Engineer: The target is a bacterial MazF family transcriptional regulator: MRRGEIYRTREAAPERGHKPGYYVVVSRDFIAAHDQIATVVCAPVYSEVLGIPTEIILEPAQGVHHRSAVRCDFLMLMFKSRLTSLVGALSSTKLRDLDLALRIALDLEVPR

The starting minibinder is: GRARDIDLLMQLARDFRDLVDDGSLDPERYGELFRRFTGVARRLAARASPESARTVSRNLADGRRAVDARDFTEALKPMLYAMATLGNQ

Structure prediction before any mutation:
């Protein structure tokens, strides 16, 4: 497991009306890849696109069924055991977009 | 065309993932899917930017090594990375 990988849960998440959810791993690789650390920070993927700068747009080439948005304003801690099916990954370009979206979402300094 | 090739690439990756998720022990089927995926990915990469083509080539090499070692879970990762790169073109 590493930063930028996109997983589908097998079980429904209560916050998603009991449907399987899609999640992007945002934790640094030391945390994500560490087999003695049970949790990881993720950003959820939603089918509704709000059009705000803290969203990263996904297309089916990233493993989703249709155009979707990663919502960096809704970061969550997840057990790695819930992230059961690897469905895609962010490209290098979208990883840079993720970095920027996270800085905006957490009100950190944004590079020019 | 390109749209058909992207659809085929995605389907081959999904077929490979489904075998991984099902715990399949069929190296010949994994090898066939990977060879077909590689063919489509190289066709797409020939029309991609030099940077994207290099990224795809590196990932296809990593995937081949993993398939040859029969580590199919690890082979899936570079396949998905290559697909993500080509889907941006």
């Amino acid at each position: 497991m590493r930063r930028g990988e996109i997983y589908r849960t097998r079980e429904a998440a209560p916050e998603r009306g009991h449907k399987p959810g899609y999640y992007v791993v945002v934790s640094r690789d030391f945390i994500a890849a560490h087999d003695q650390i049970a949790t990881v920070v993720c950003a959820p993927v939603y089918s509704e696109v709000l059009g705000i700068p803290t969203e990263i747009i996904l297309e089916p080439a990233q493993g989703v069924h249709h155009r979707s948005a990663v919502r960096c304003d809704f970061l969550m801690l997840m057990f790695k055991s819930r992230l059961t099916s690897l469905v895609g990954a962010l490209s290098s370009t979208k990883l840079r977009d993720l970095d920027l979206a996270l800085r905006i979402a957490l009100d950190l300094e944004v590079p020019r | 065309g390109r749209a058909r090739d992207i659809d085929l690439l995605m389907q081959l990756a999904r077929d490979f993932r489904d075998l991984v998720d099902d715990g399949s022990l069929d190296p010949e089927r994994y090898g066939e899917l990977f060879r077909r995926f590689t063919g489509v990915a190289r066709r797409l990469a020939a029309r991609a930017s030099p940077e994207s083509a290099r990224t795809v080539s590196r990932n296809l090499a990593d995937g081949r090594r993993a398939v040859d070692a029969r580590d199919f879970t690890e082979a899936l990762k570079p396949m998905l990375y290559a697909m993500a790169t080509l889907g941006n073109q």

Analyst: All structures and outcomes here are computed predictions, and none has been checked by experiment.

Engineer: What does Y81W, in the binder's helix 4, do?

Analyst: It is predicted to impair binding severely. Tyrosine hydrogen-bonds to target R2 and E5 and packs against R2 and A89, while the tryptophan candidate cannot be placed reliably. The larger ring, lacking a hydroxyl, probably suits this polar spot poorly. The starting design remains the parent.

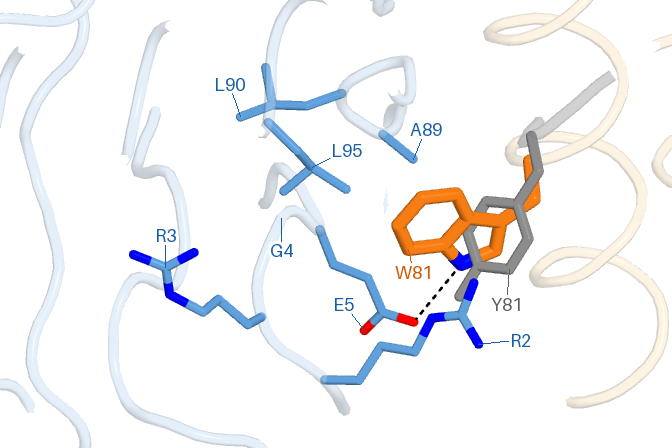
Y81W near target R2, E5 and A89, with the old side chain gray, the new one orange and target residues blue. These views use one predicted model apiece and draw its polar contacts as dashes; the discussion ignores those that don't recur across predictions.

Engineer: And N88D, near the end of that helix?

Analyst: It is expected to enhance affinity greatly, and this candidate becomes the parent. Both side chains hydrogen-bond to and rest against target S91, so the contacts don't explain the gain. The negative charge may complement nearby target K94.

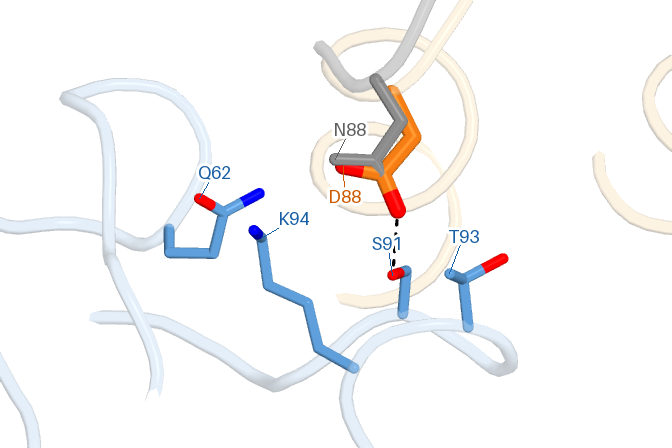
N88D beside target S91, T93 and K94.

Engineer: How about R17V in helix 1, with D88N?

Analyst: The pair is computed to be highly unfavorable and is dropped. Arginine packs against target V87, near R8, and aspartate bonds to target S91; the candidate has no dependable binding arrangement. Undoing N88D could account for the loss, leaving valine's effect unknown.

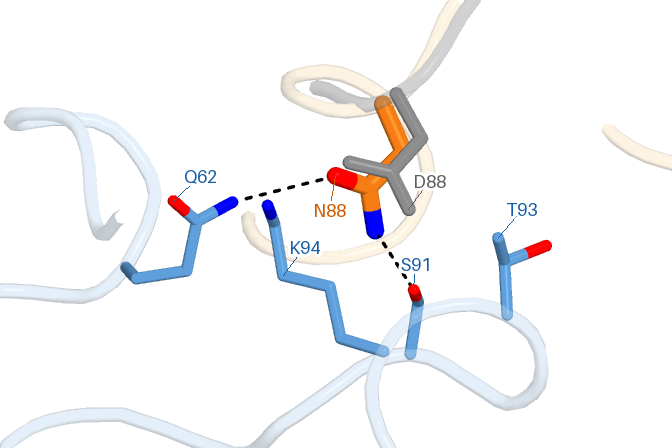
D88N beside target S91, T93 and K94.

Engineer: What happens with L80D in helix 4?

Analyst: It is predicted to be very damaging, so leucine stays. L80 lies against target strand residues L86, V87 and G88, and with aspartate the binder's placement becomes uncertain. Burying a charge on this largely nonpolar patch is probably costly.

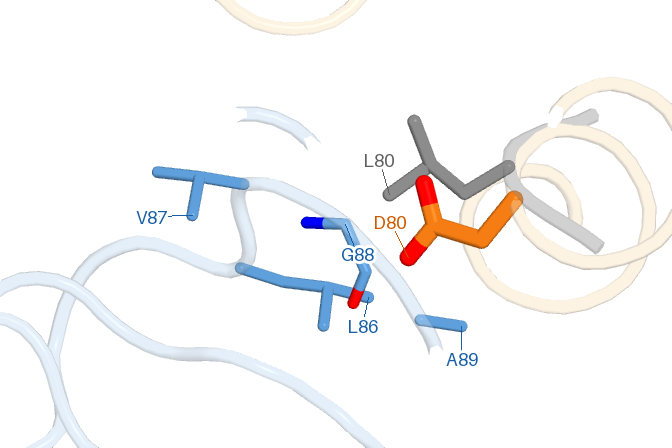
L80D laid onto the parent's pose, by target L86, V87 and G88.

Engineer: And A84Q with G87L, in the same helix?

Analyst: Together they are expected to reduce affinity sharply, and neither is kept. A84 sits against target S91, and binder G87 grazes target A61. The candidate yields no trustworthy complex. Larger side chains may crowd the interface, though either substitution could be responsible.

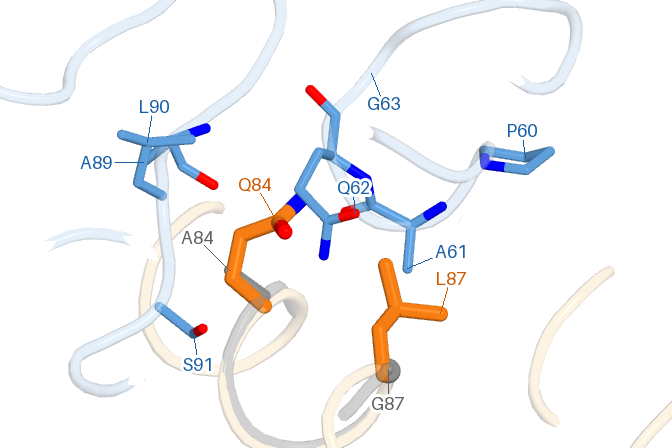
A84Q and G87L laid onto the parent's pose, near target A61, Q62 and S91.

Engineer: What about K77R with M83V, also in helix 4?

Analyst: This pair is predicted to improve binding, and both enter the parent. Lysine only brushes target M1, E5 and L86, whereas arginine packs against R2 and E5 and forms a salt bridge with E5, despite R2's like charge. Valine settles against target A61, which methionine scarcely reaches in the previous parent. Either the charge pairing or the closer packing could supply the gain.

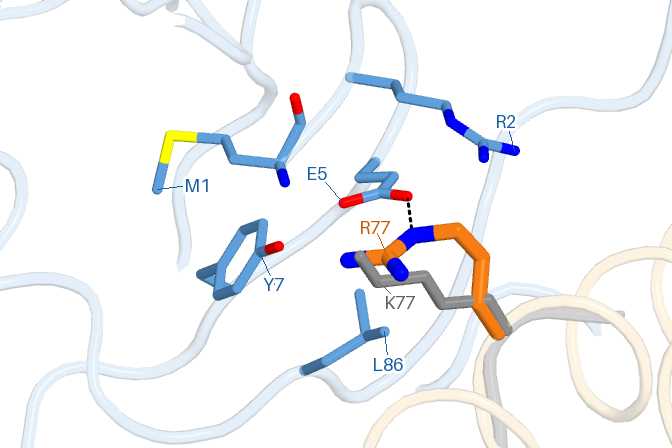
K77R among target M1, R2, E5 and L86.

Engineer: How does M10F in helix 1 fare?

Analyst: It is computed to be unfavorable, so methionine stays. Both residues pack against the target's loop at P60 and A61, but binder R77 loses its packing on target R2. The rigid ring may shift how the binder sits.

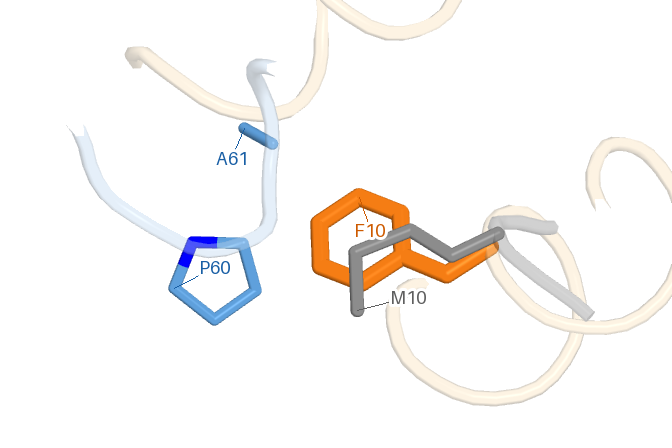
M10F against target P60 and A61.

Engineer: And D21S, further along that helix?

Analyst: It is predicted to impair binding and is set aside. Aspartate touches and hydrogen-bonds to target S85, while serine makes no lasting contact, perhaps because it is too short.

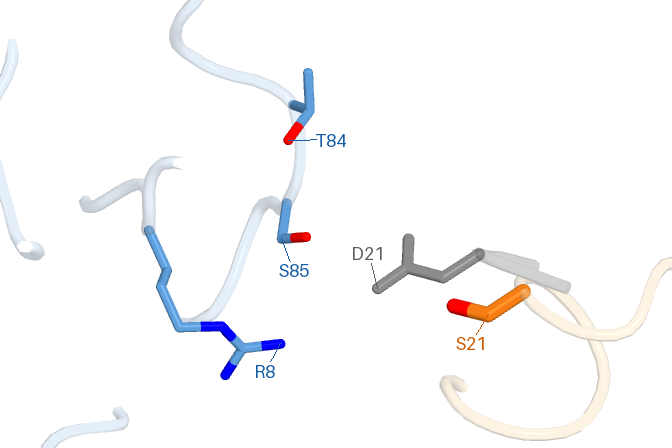
D21S near target R8, T84 and S85.

Engineer: What comes of I6M in helix 1 with P78Q in helix 4?

Analyst: The combination is predicted to be advantageous and becomes the parent. Neither old residue contacts the target consistently; now methionine skims target A61 and glutamine skims target R2. Such light contacts explain little. Removing proline may steady the helix, but the two effects cannot be separated.

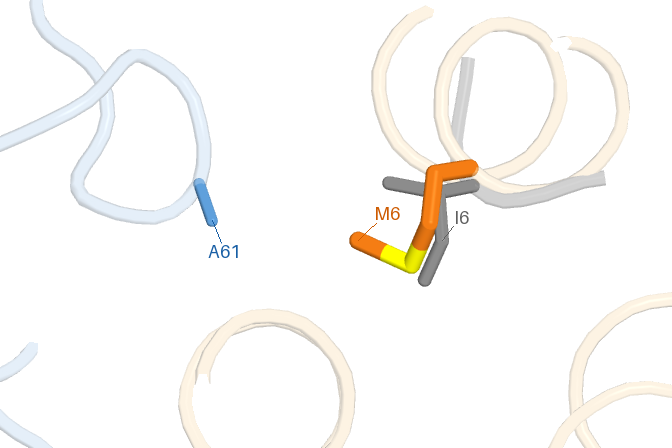
I6M near target A61.

Engineer: How about M10I with R17L?

Analyst: They are predicted to be tolerated, with essentially no change, so the parent stands. Isoleucine keeps the packing on target P60 and A61. Leucine keeps that on target V87 and removes a positive charge near target R8. Binder D21 gains a salt bridge with R8, and binder R77 gains packing on target L86. The contacts don't explain why no net benefit follows.

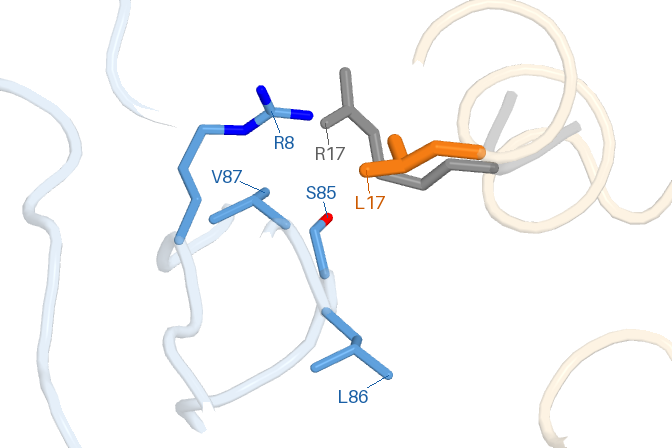
R17L near target R8 and V87.

Engineer: What do R77K and Q78F do together?

Analyst: They are expected to reduce affinity and are not kept. Lysine rests on target L86, giving up arginine's contacts with R2 and E5, and phenylalanine loses glutamine's light touch on R2. The salt bridge from binder E74 to target R2 also disappears. Weaker charge pairing is a plausible cause.

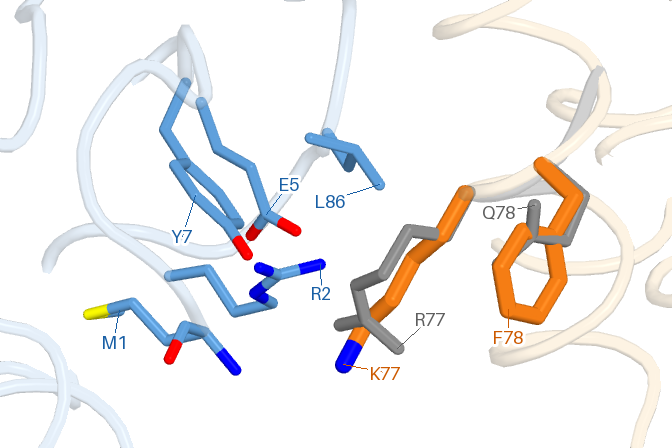
R77K and Q78F near target R2, E5 and L86.

Engineer: And D21N with Y81K?

Analyst: This candidate is computed to be unfavorable, leaving the parent unchanged. Asparagine preserves the hydrogen bond to target S85. Lysine loses tyrosine's bond to target E5 and most of its contact with A89, while binder R77 stops packing on target R2. That points toward position 81, although losing the charge at 21 may matter too.

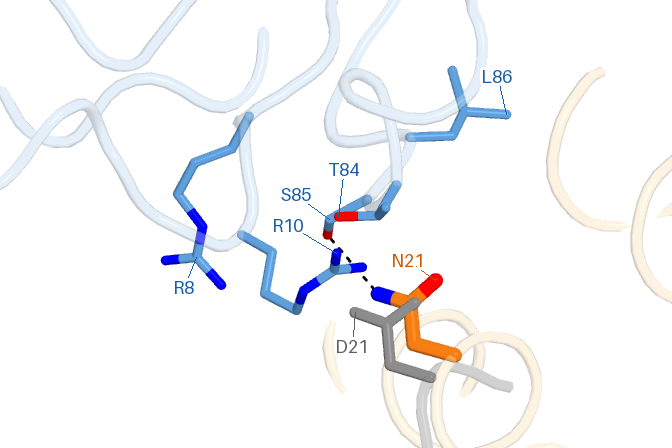
D21N near target R8 and S85.

Engineer: What about Y81W combined with A84W?

Analyst: The pair is predicted to be severely damaging and is discarded. The parent's tyrosine meets target E5 and A89, and its alanine meets S91, but the candidate has no reliable placement. Y81W is already very unfavorable alone in the starting design, so A84W's share is unclear.

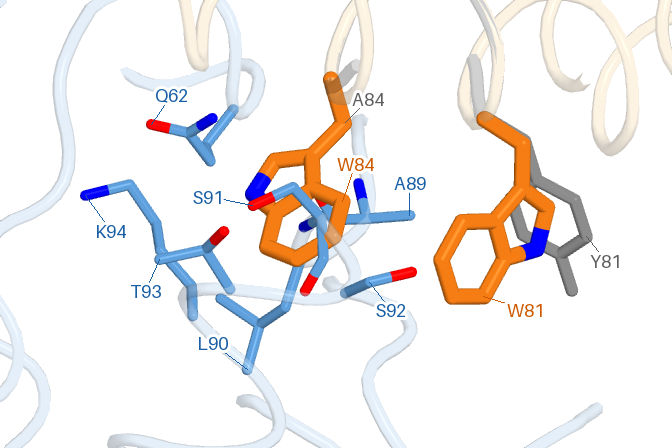
A84W and Y81W laid onto the parent's pose, near target Q62, A89 and S91.

Engineer: How do E74L and A84I in helix 4 fare?

Analyst: They are predicted to impair binding greatly, so neither carries forward. Leucine loses the salt bridge to target R2. Isoleucine reaches target Q62 and A89 as well as S91, yet binder L80 loses target G88, and binder R77 trades packing on target R2 for L86. A new salt bridge from binder D21 to target R8 does not compensate. The lost charge, added bulk at 84, or both may be responsible.

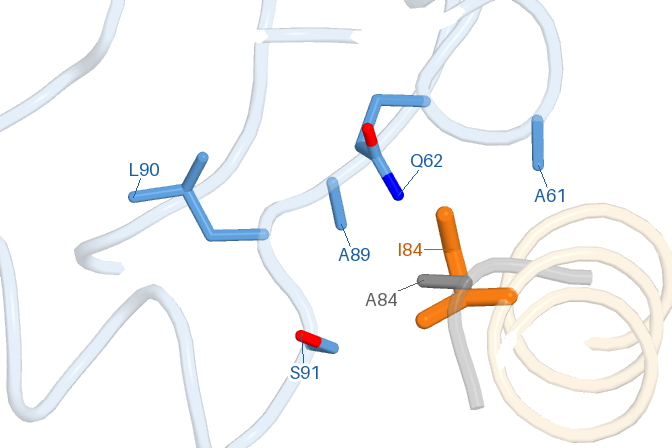
A84I among target Q62, A89 and S91.

Engineer: And D21R with R77K?

Analyst: These are expected to reduce affinity substantially, and the parent stays. Arginine at 21 loses the bond to target S85, possibly repelled by target R8. Lysine keeps the salt bridge to target E5 and packs on L86 instead of R2. Binder E74 loses its bridge to target R2, and binder R17 no longer lies near R8. Both substitutions may contribute.

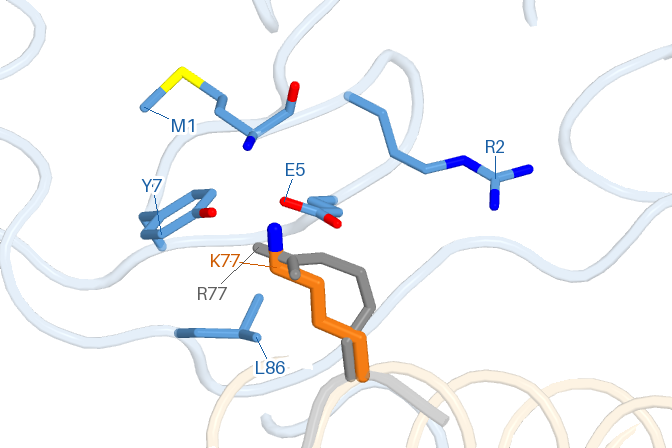
R77K near target R2, E5 and L86.

Engineer: What happens with R17D and L80F?

Analyst: They are computed to be strongly unfavorable and are dropped. Aspartate gives up packing on target V87 and only grazes L86, while phenylalanine covers the same three strand residues as leucine. Binder D21 loses its bond to target S85, and binder R77 its packing on target R2 and E5, although binder D88 gains a salt bridge to target K94. Either substitution may shift the binder's seating.

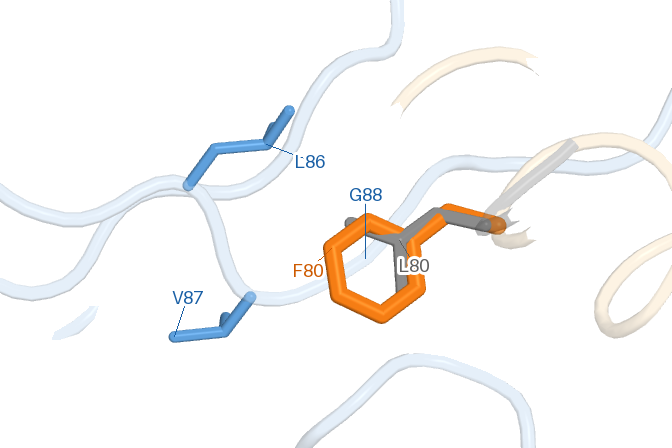
L80F against target L86, V87 and G88.

Engineer: Which design comes out best overall?

Analyst: The one carrying I6M, K77R, P78Q, M83V and N88D, which together are predicted to improve binding greatly over the start, with a confidently modelled interface: GRARDMDLLMQLARDFRDLVDDGSLDPERYGELFRRFTGVARRLAARASPESARTVSRNLADGRRAVDARDFTEALRQMLYAVATLGDQ

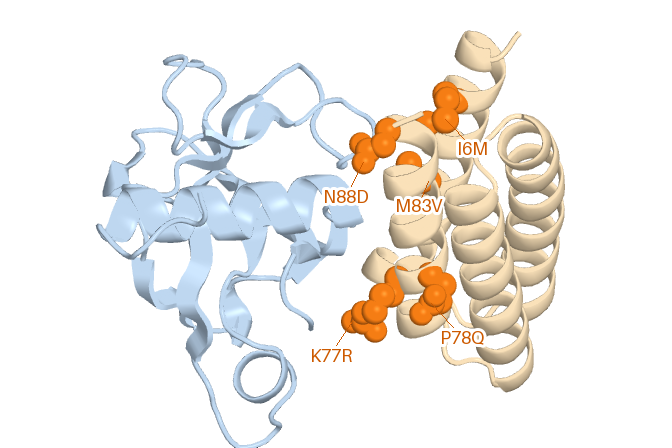
The final complex, with the target pale blue, the binder pale orange and side chains that differ from the start as orange spheres.

Engineer: So what does this target want from a binder?

Analyst: The predictions favor nonpolar packing bordered by polar partners, mostly from helix 4. Binder L76 and L80 cover target L86, with L80 extending over V87 and G88, while binder M10 and V83 meet the loop around target A61. Binder E74, R77 and Y81 supply an acid, a base and a hydroxyl for target R2 and E5. Aspartate is favored at 21, bonding to target S85, and at 88, bonding to target S91; N88D is the only gain traced to a single substitution. Isoleucine at 10 and leucine at 17 are tolerated together, and methionine at 6 and glutamine at 78 are favored as a pair.

The predictions argue against aspartate at 80, tryptophan at 81, phenylalanine at 10 and serine at 21. They also favor keeping 84 small, though every larger residue there comes with a second substitution.